The starting design was an 82-residue minibinder modelled against a glycosyltransferase 2-like domain-containing protein from Methanocorpusculaceae.

Target sequence: MREPDYVDECYADKDLSLLKKLTLVIPTYNRNYYLSRCLWYHAHFPFGEIIVADSSPEEKKVVNQETVAKVREMFGANVRYLAYEPETAKYGGDIYKKWRGALLLVKTQYSLFCTDREFEMPVAL

Starting binder sequence: MSKQYFIGPASSGGGAFVIPMTKEVLDHLEKLDTEENGKEFLDWLLEQIDESDLSEKDKERVSSHVIDFMSGIIEYLKKKSN

Predicted structure:
Amino acid sequence: MREPDYVDECYADKDLSLLKKLTLVIPTYNRNYYLSRCLWYHAHFPFGEIIVADSSPEEKKVVNQETVAKVREMFGANVRYLAYEPETAKYGGDIYKKWRGALLLVKTQYSLFCTDREFEMPVAL
Amino acid sequence: MSKQYFIGPASSGGGAFVIPMTKEVLDHLEKLDTEENGKEFLDWLLEQIDESDLSEKDKERVSSHVIDFMSGIIEYLKKKSN
């Protein structure tokens, strides 16, 4: 667990009820550790939904699905898991399929796109 | 009063950004299947950012992230169409 807890708490002290209008979209590929940290962190906040769009190899998808199940159970987090075929290019068809596919399923007023290179709290609300 | 779509940085230091899920955004997403439509969507997003209430620094930062992200998608769509 990594802590700039002070920074996160400053941003988390804002009106968290606005997060209900926001869907967090997390595309992921072959990064079980990063996804686990990202999910455990964001599951503390009342997002309207969290969508994990996973194009990892099958054995890693199993691990990621277990992580999703654990955060659902531990936090009651509203997490949707979407599986995609593995791709080799991050900017090409893999990104297109995951990002567009996930966004078309967003039901809230806003979406937050969190790239797998970034680990951020939403502060723009 | 003019209506502004909020497209802006999600945090002070990251590449994450917020997209309002309006009908216009959804229409662009559904037709995002050719290089031409991808370029149209990118141009539209950049216009929304430019017309926003963001600071000039935030406009530049968010536009840079949007361009980087959409360029990958547009290149894929270009190759897909020949």

All structures and outcomes were computed, and none was measured experimentally. The binder loop from Ala16 to Met21 ran alongside a target strand, forming backbone hydrogen bonds with the target's Gln109, Ser111 and Phe113. Binder helices 1 and 3, together with Leu32 and Phe41, covered a target helix bearing Ile95, Tyr96, Trp99, Arg100, Leu103 and Leu104.

## Variant 1: I19M+Y76R

The binder's loop residue Ile19 lay against target Trp99 and bonded to Ser111, while Tyr76 in helix 3 covered target Gly92, Gly93 and Tyr96. In the I19M+Y76R variant, the binder's predicted hold was far weaker. The binder shifted, with Met19 meeting target Leu103 and Arg76 meeting target Gly92 and Ile95. Lost packing against either target aromatic ring may have contributed.

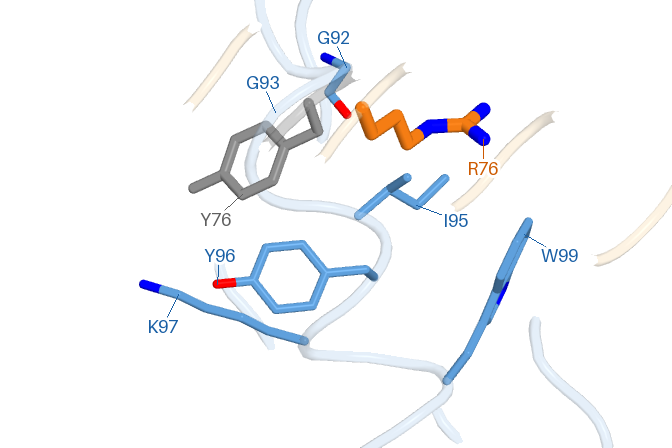
Y76R near target Gly92, Ile95 and Tyr96, with the old side chain gray, the new one orange and target residues blue. Each close-up shows one of several predicted models, with close polar atoms joined by dashes; the discussion ignores those that don't recur across predictions.

## Variant 2: F17Y+L29V

Binder loop residue Phe17 rested on target Phe113, and Leu29 in helix 1 on target Trp99, Leu103 and Leu104. Against the running best, F17Y+L29V likely tied on predicted binding. Packing against Phe113 and Trp99 was lost at these positions, but both kept their backbone hydrogen bonds, and Val29 touched target Arg100, Leu103 and Leu104, which perhaps sufficed.

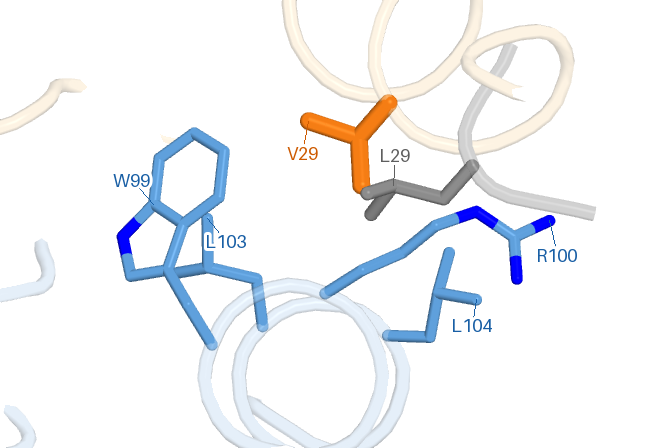
L29V beside target Trp99, Arg100, Leu103 and Leu104.

## Variant 3: E30D+G72D

The backbone of binder Glu30 in helix 1 bonded to target Arg100, while Gly72 in helix 3 grazed target Gly92. Following E30D+G72D, the modelled complex was about equally stable. Both contacts persisted, probably because neither required a particular side chain.

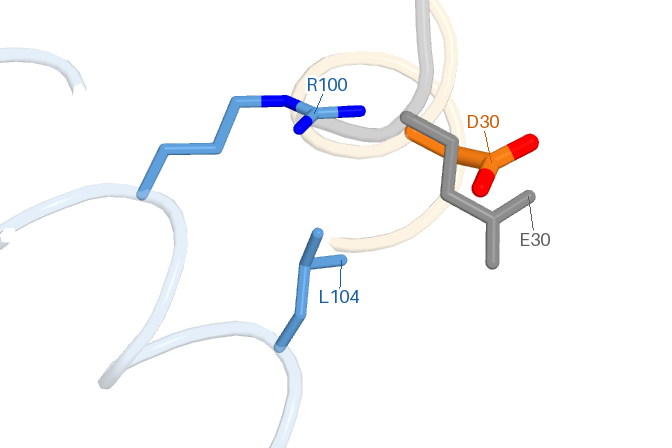
E30D beside target Arg100 and Leu104.

## Variant 4: Y76Q

Y76Q removed the binder ring covering target Gly92, Gly93 and Tyr96. The variant was predicted to bind worse. Gln76 hydrogen-bonded to the target backbone at Gly93 and Tyr96 and touched Asp94. Glycines leave backbone exposed for a flat ring to lie on, and polar contacts apparently could not replace that fit.

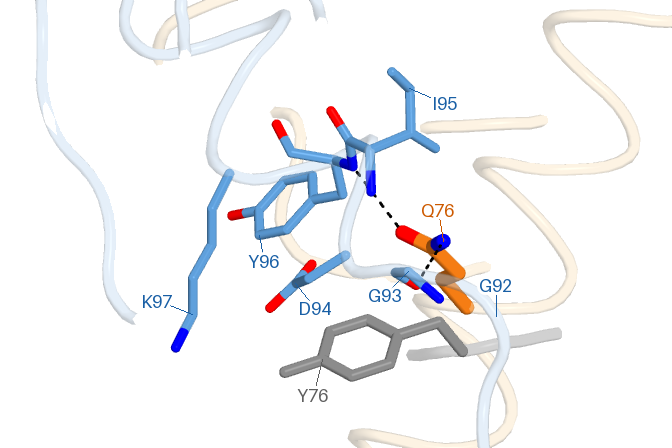
Y76Q near target Gly93, Asp94 and Tyr96.

## Variant 5: L32F+L77A

Binder loop residue Leu32 sat against target Tyr96 and Arg100, and Leu77 in helix 3 also touched Tyr96. When L32F+L77A was introduced, predicted binding was greatly weakened. The binder moved, Phe32 met target Trp99, and Ala77 made no lasting contact. Added bulk at one position or lost packing at the other could have been responsible.

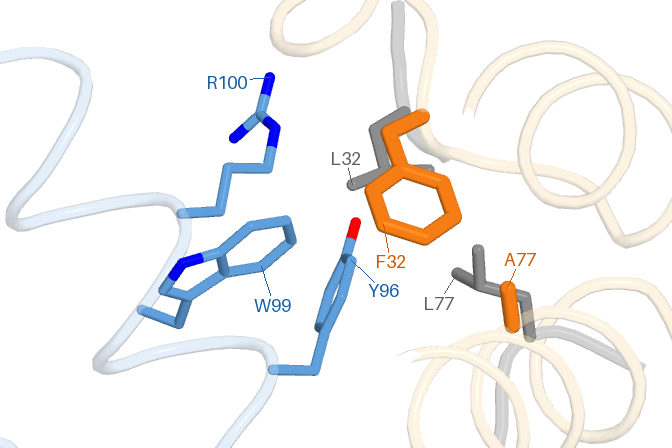
L32F+L77A around target Tyr96, Trp99 and Arg100.

## Variant 6: G13R+Y76L

Binder loop residue Gly13 had no stable partner, whereas Tyr76 covered the start of the target helix. In the G13R+Y76L variant, the computed hold was weaker. Arg13 brushed target Glu118, and Leu76 retained only target Gly93, suggesting that leucine covered too little of this surface.

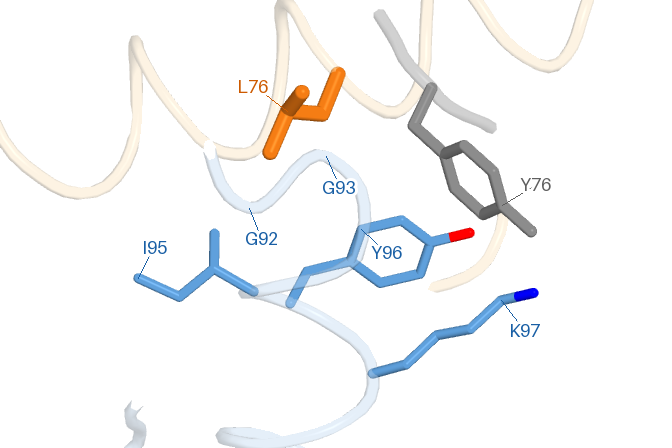
Y76L near target Gly92, Gly93 and Tyr96.

## Variant 7: Y76I

Y76I placed a branched aliphatic side chain where the binder's tyrosine had met target Gly92, Gly93 and Tyr96. Against the running best, it likely lost on predicted binding. Ile76 kept all three partners, but the binder shifted, losing other helix 3 contacts and bringing its Lys80 near the like-charged target Lys97. Hydrophobicity alone seemed insufficient without the ring's shape.

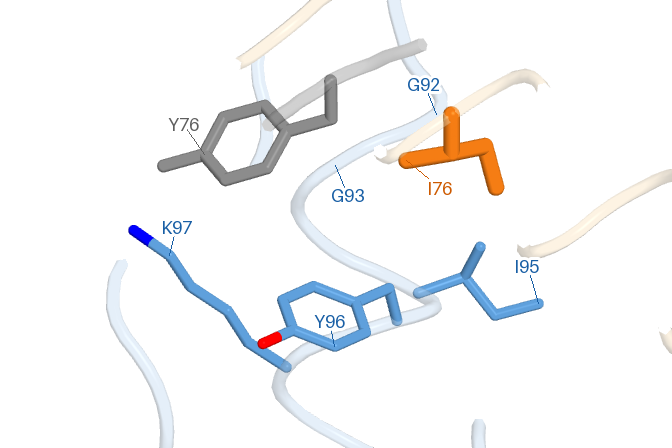
Y76I near target Gly92, Gly93, Tyr96 and Lys97.

## Variant 8: F6I+L32I

Binder loop residue Phe6 had no persistent contact, while Leu32 engaged target Tyr96 and Arg100. The F6I+L32I variant was predicted to bind far worse. It could not be placed reliably on the target, so no contacts could explain the loss.

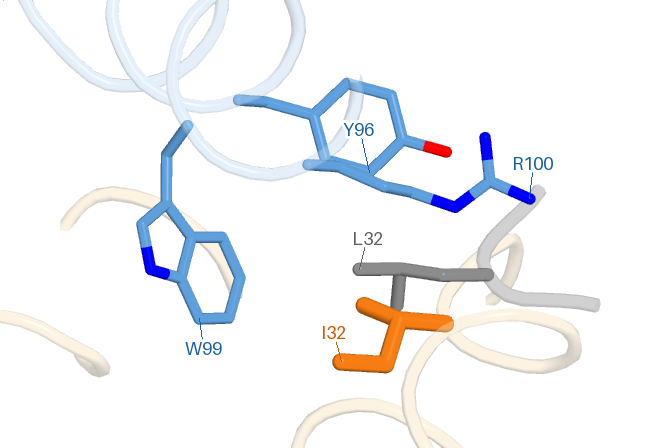
L32I with target Tyr96, Trp99 and Arg100.

## Variant 9: V18I+L26R

Binder loop residue Val18 touched target Tyr110, and Leu26 in helix 1 skimmed target Leu103 and Leu104. When V18I+L26R was introduced, predicted binding improved, and this variant replaced the starting design as the running best. In a shifted pose, Ile18 also reached target Leu112, and Arg26 bonded to the backbone of target Val106. Either the added nonpolar surface or the new hydrogen bond may have helped.

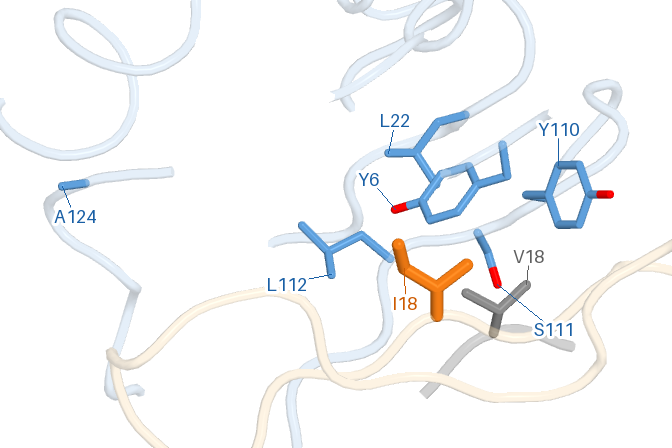
V18I beside target Tyr110 and Leu112.

## Variant 10: P20L

Pro20 in the binder loop rested on target Tyr110. In the P20L variant, the predicted hold was weaker. Leu20 touched both target Gln109 and Tyr110, but the binder moved. Proline's rigidity may have kept the loop aligned with the strand.

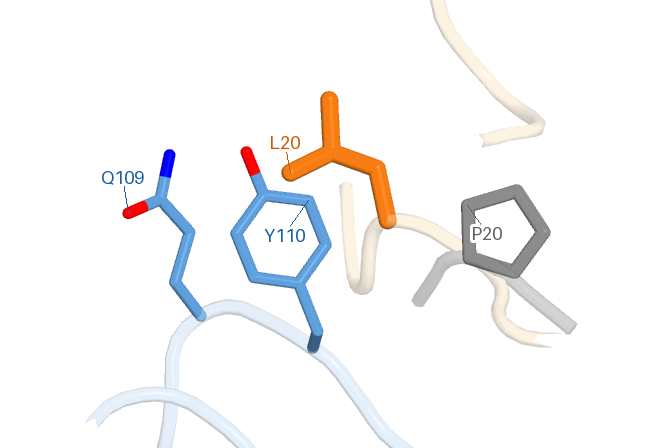
P20L beside target Gln109 and Tyr110.

## Variant 11: L29R+M70I

Binder Leu29 contacted target Trp99, Leu103 and Leu104, and Met70 in helix 3 shared Trp99. Against the running best, L29R+M70I likely lost heavily on predicted binding. No dependable pose emerged. Burying a charge in this nonpolar patch was a plausible cause, although M70I was not tested separately.

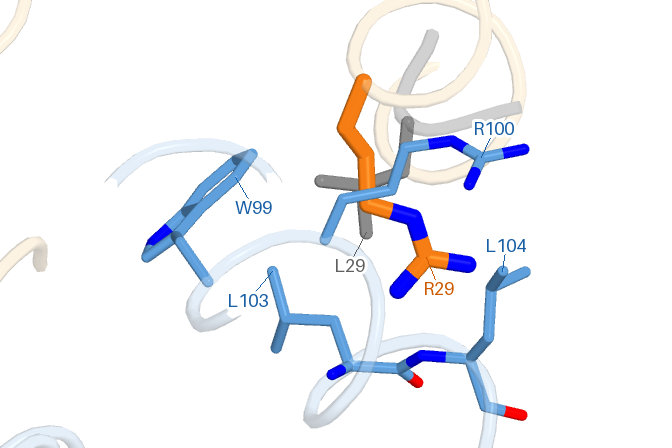
L29R with target Trp99, Leu103 and Leu104.

## Variant 12: I19L

In the running best, binder Ile19 made only a backbone hydrogen bond with target Ser111. Following I19L, the modelled complex was more stable, and the substitution was carried forward. Leu19 added a second bond from its backbone to Ser111, perhaps because moving the side-chain branch outward let the loop settle.

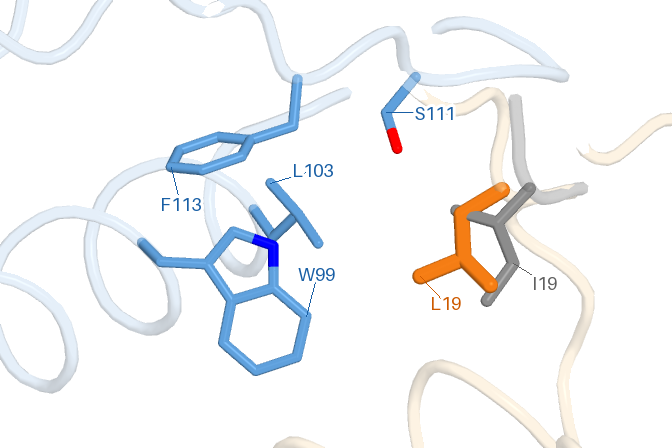
I19L near target Trp99, Leu103, Ser111 and Phe113.

## Variant 13: F6Q+D50K

Neither binder Phe6 nor Asp50 in helix 2 touched the target consistently. The F6Q+D50K variant was predicted to bind better and became the running best. Gln6 only grazed target Tyr110, and Lys50 had no steady partner. However, binder Tyr5 gained a hydrogen bond to target Tyr110, and binder Ser11 gained bonds to target Glu120 and Met121, suggesting an indirect effect of one or both substitutions on the loop.

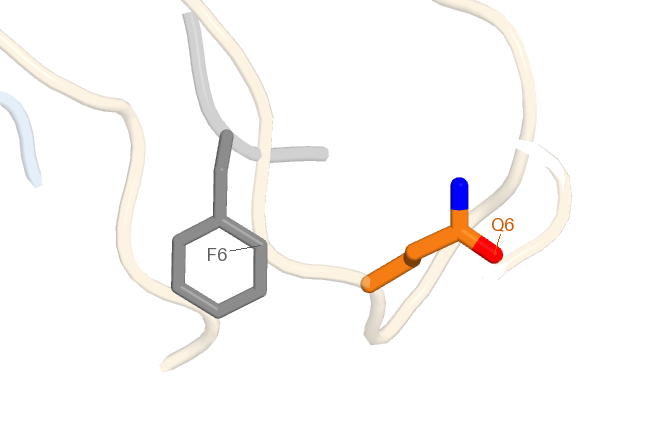
F6Q, with the earlier binder overlaid on the variant's pose and no target residue near enough to draw.

## Variant 14: Y5S

Binder Tyr5 bonded through its backbone to target Tyr110. When Y5S was introduced into the running best, predicted binding was weakened. Ser5 scarcely reached Tyr110, and binder Ser11 lost its bonds to target Glu120 and Met121. The ring may have helped position the surrounding loop.

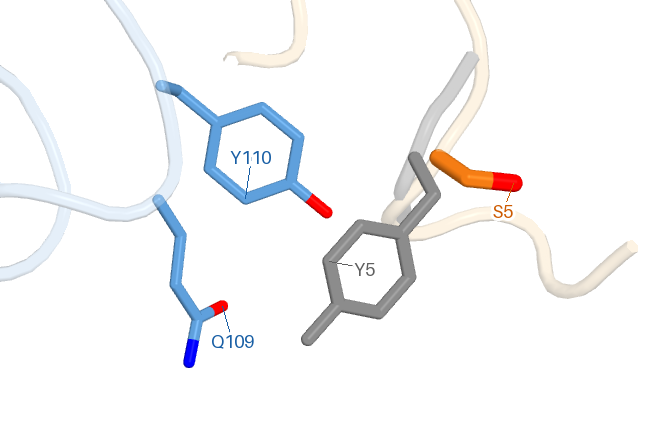
Y5S near target Gln109 and Tyr110.

## Variant 15: M1I+L19R

The binder's terminal Met1 lay on target Leu18, and Leu19 paired with the backbone of target Ser111. In the M1I+L19R variant, the computed hold was far weaker. Ile1 lost its contact, while Arg19 kept the pairing and reached target Leu125. The binder shifted and shed bonds from its Tyr5 and Ser11, possibly to accommodate the long, charged arginine.

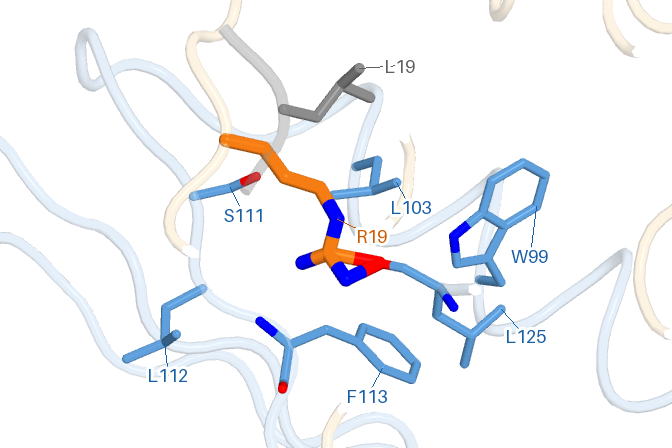
L19R near target Ser111, Phe113 and Leu125.

## Variant 16: I18V+L19I

I18V+L19I restored two starting residues where binder Ile18 touched target Tyr110 and Leu125, and Leu19 paired with target Ser111. Against the running best, it likely lost by a wide margin in predicted binding. Val18 no longer reached Leu125, and binder Ser11 and Ser12 lost hydrogen bonds, apparently outweighing new contacts from binder Phe17 and Ile19 to target Phe113.

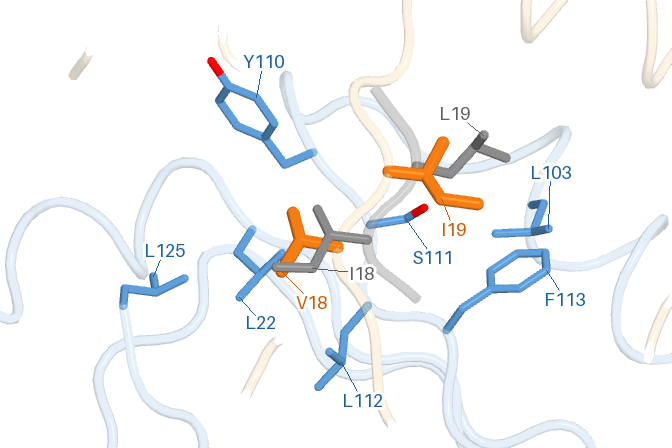
I18V+L19I beside target Tyr110, Ser111, Phe113 and Leu125.

## Variant 17: L32E

Binder Leu32 now nestled against target Tyr96, Trp99 and Arg100. Following L32E, the modelled complex was far less stable. Glu32 made no lasting contact, and binder helix 3 lost packing against target Ile95. Binder Asp33 engaged Tyr96 and formed a salt bridge with Arg100, but this apparently could not replace leucine's nonpolar fit.

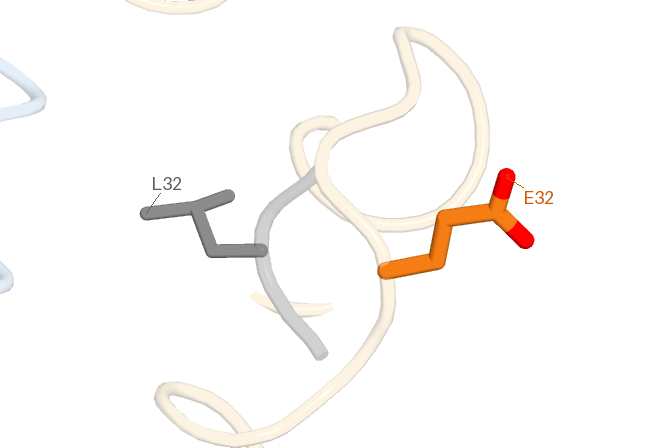
L32E, with the earlier binder overlaid on the variant's pose and no target residue near enough to draw.

## The resulting design

The overall best was variant 13, which carried F6Q+V18I+I19L+L26R+D50K and was predicted to bind far better than the starting design.

Final binder sequence: MSKQYQIGPASSGGGAFILPMTKEVRDHLEKLDTEENGKEFLDWLLEQIKESDLSEKDKERVSSHVIDFMSGIIEYLKKKSN

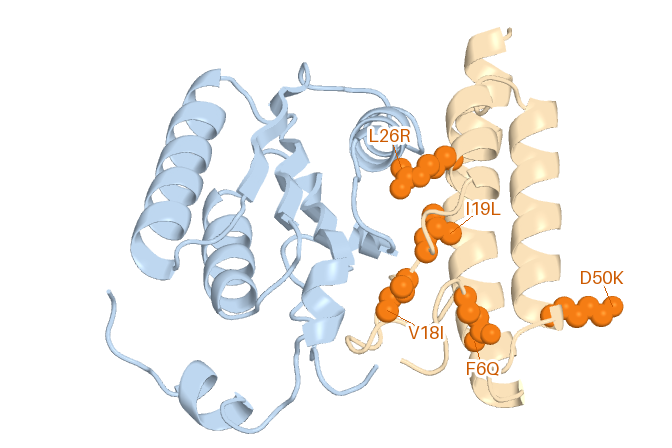
The final complex, with the target pale blue, the binder pale orange and substituted side chains as orange spheres.

Against the target helix, the predictions favored nonpolar coverage, supplied by binder Leu29, Leu32, Phe69, Met70, Ile73, Tyr76 and Leu77. Position 76 appeared to need a flat aromatic ring, since every nonaromatic replacement tried fared worse. Position 29 tolerated valine in a paired substitution, whereas every variant lacking Leu32 fell sharply, although only glutamate was tested alone.

Along the target strand, the predictions favored backbone pairing through binder Leu19 and Met21, with leucine preferred to isoleucine at 19 and proline to leucine at 20. Binder Ile18 with Arg26, and Gln6 with Lys50, were supported as pairs. Keeping binder Tyr5 and the hydrogen bonds from Ser11 and Ser12 to target Glu120 was also favored. The predictions argued against charge at binder position 32 and, less certainly, at 19, 29 and 76, and against trading well-fitted packing for new polar contacts.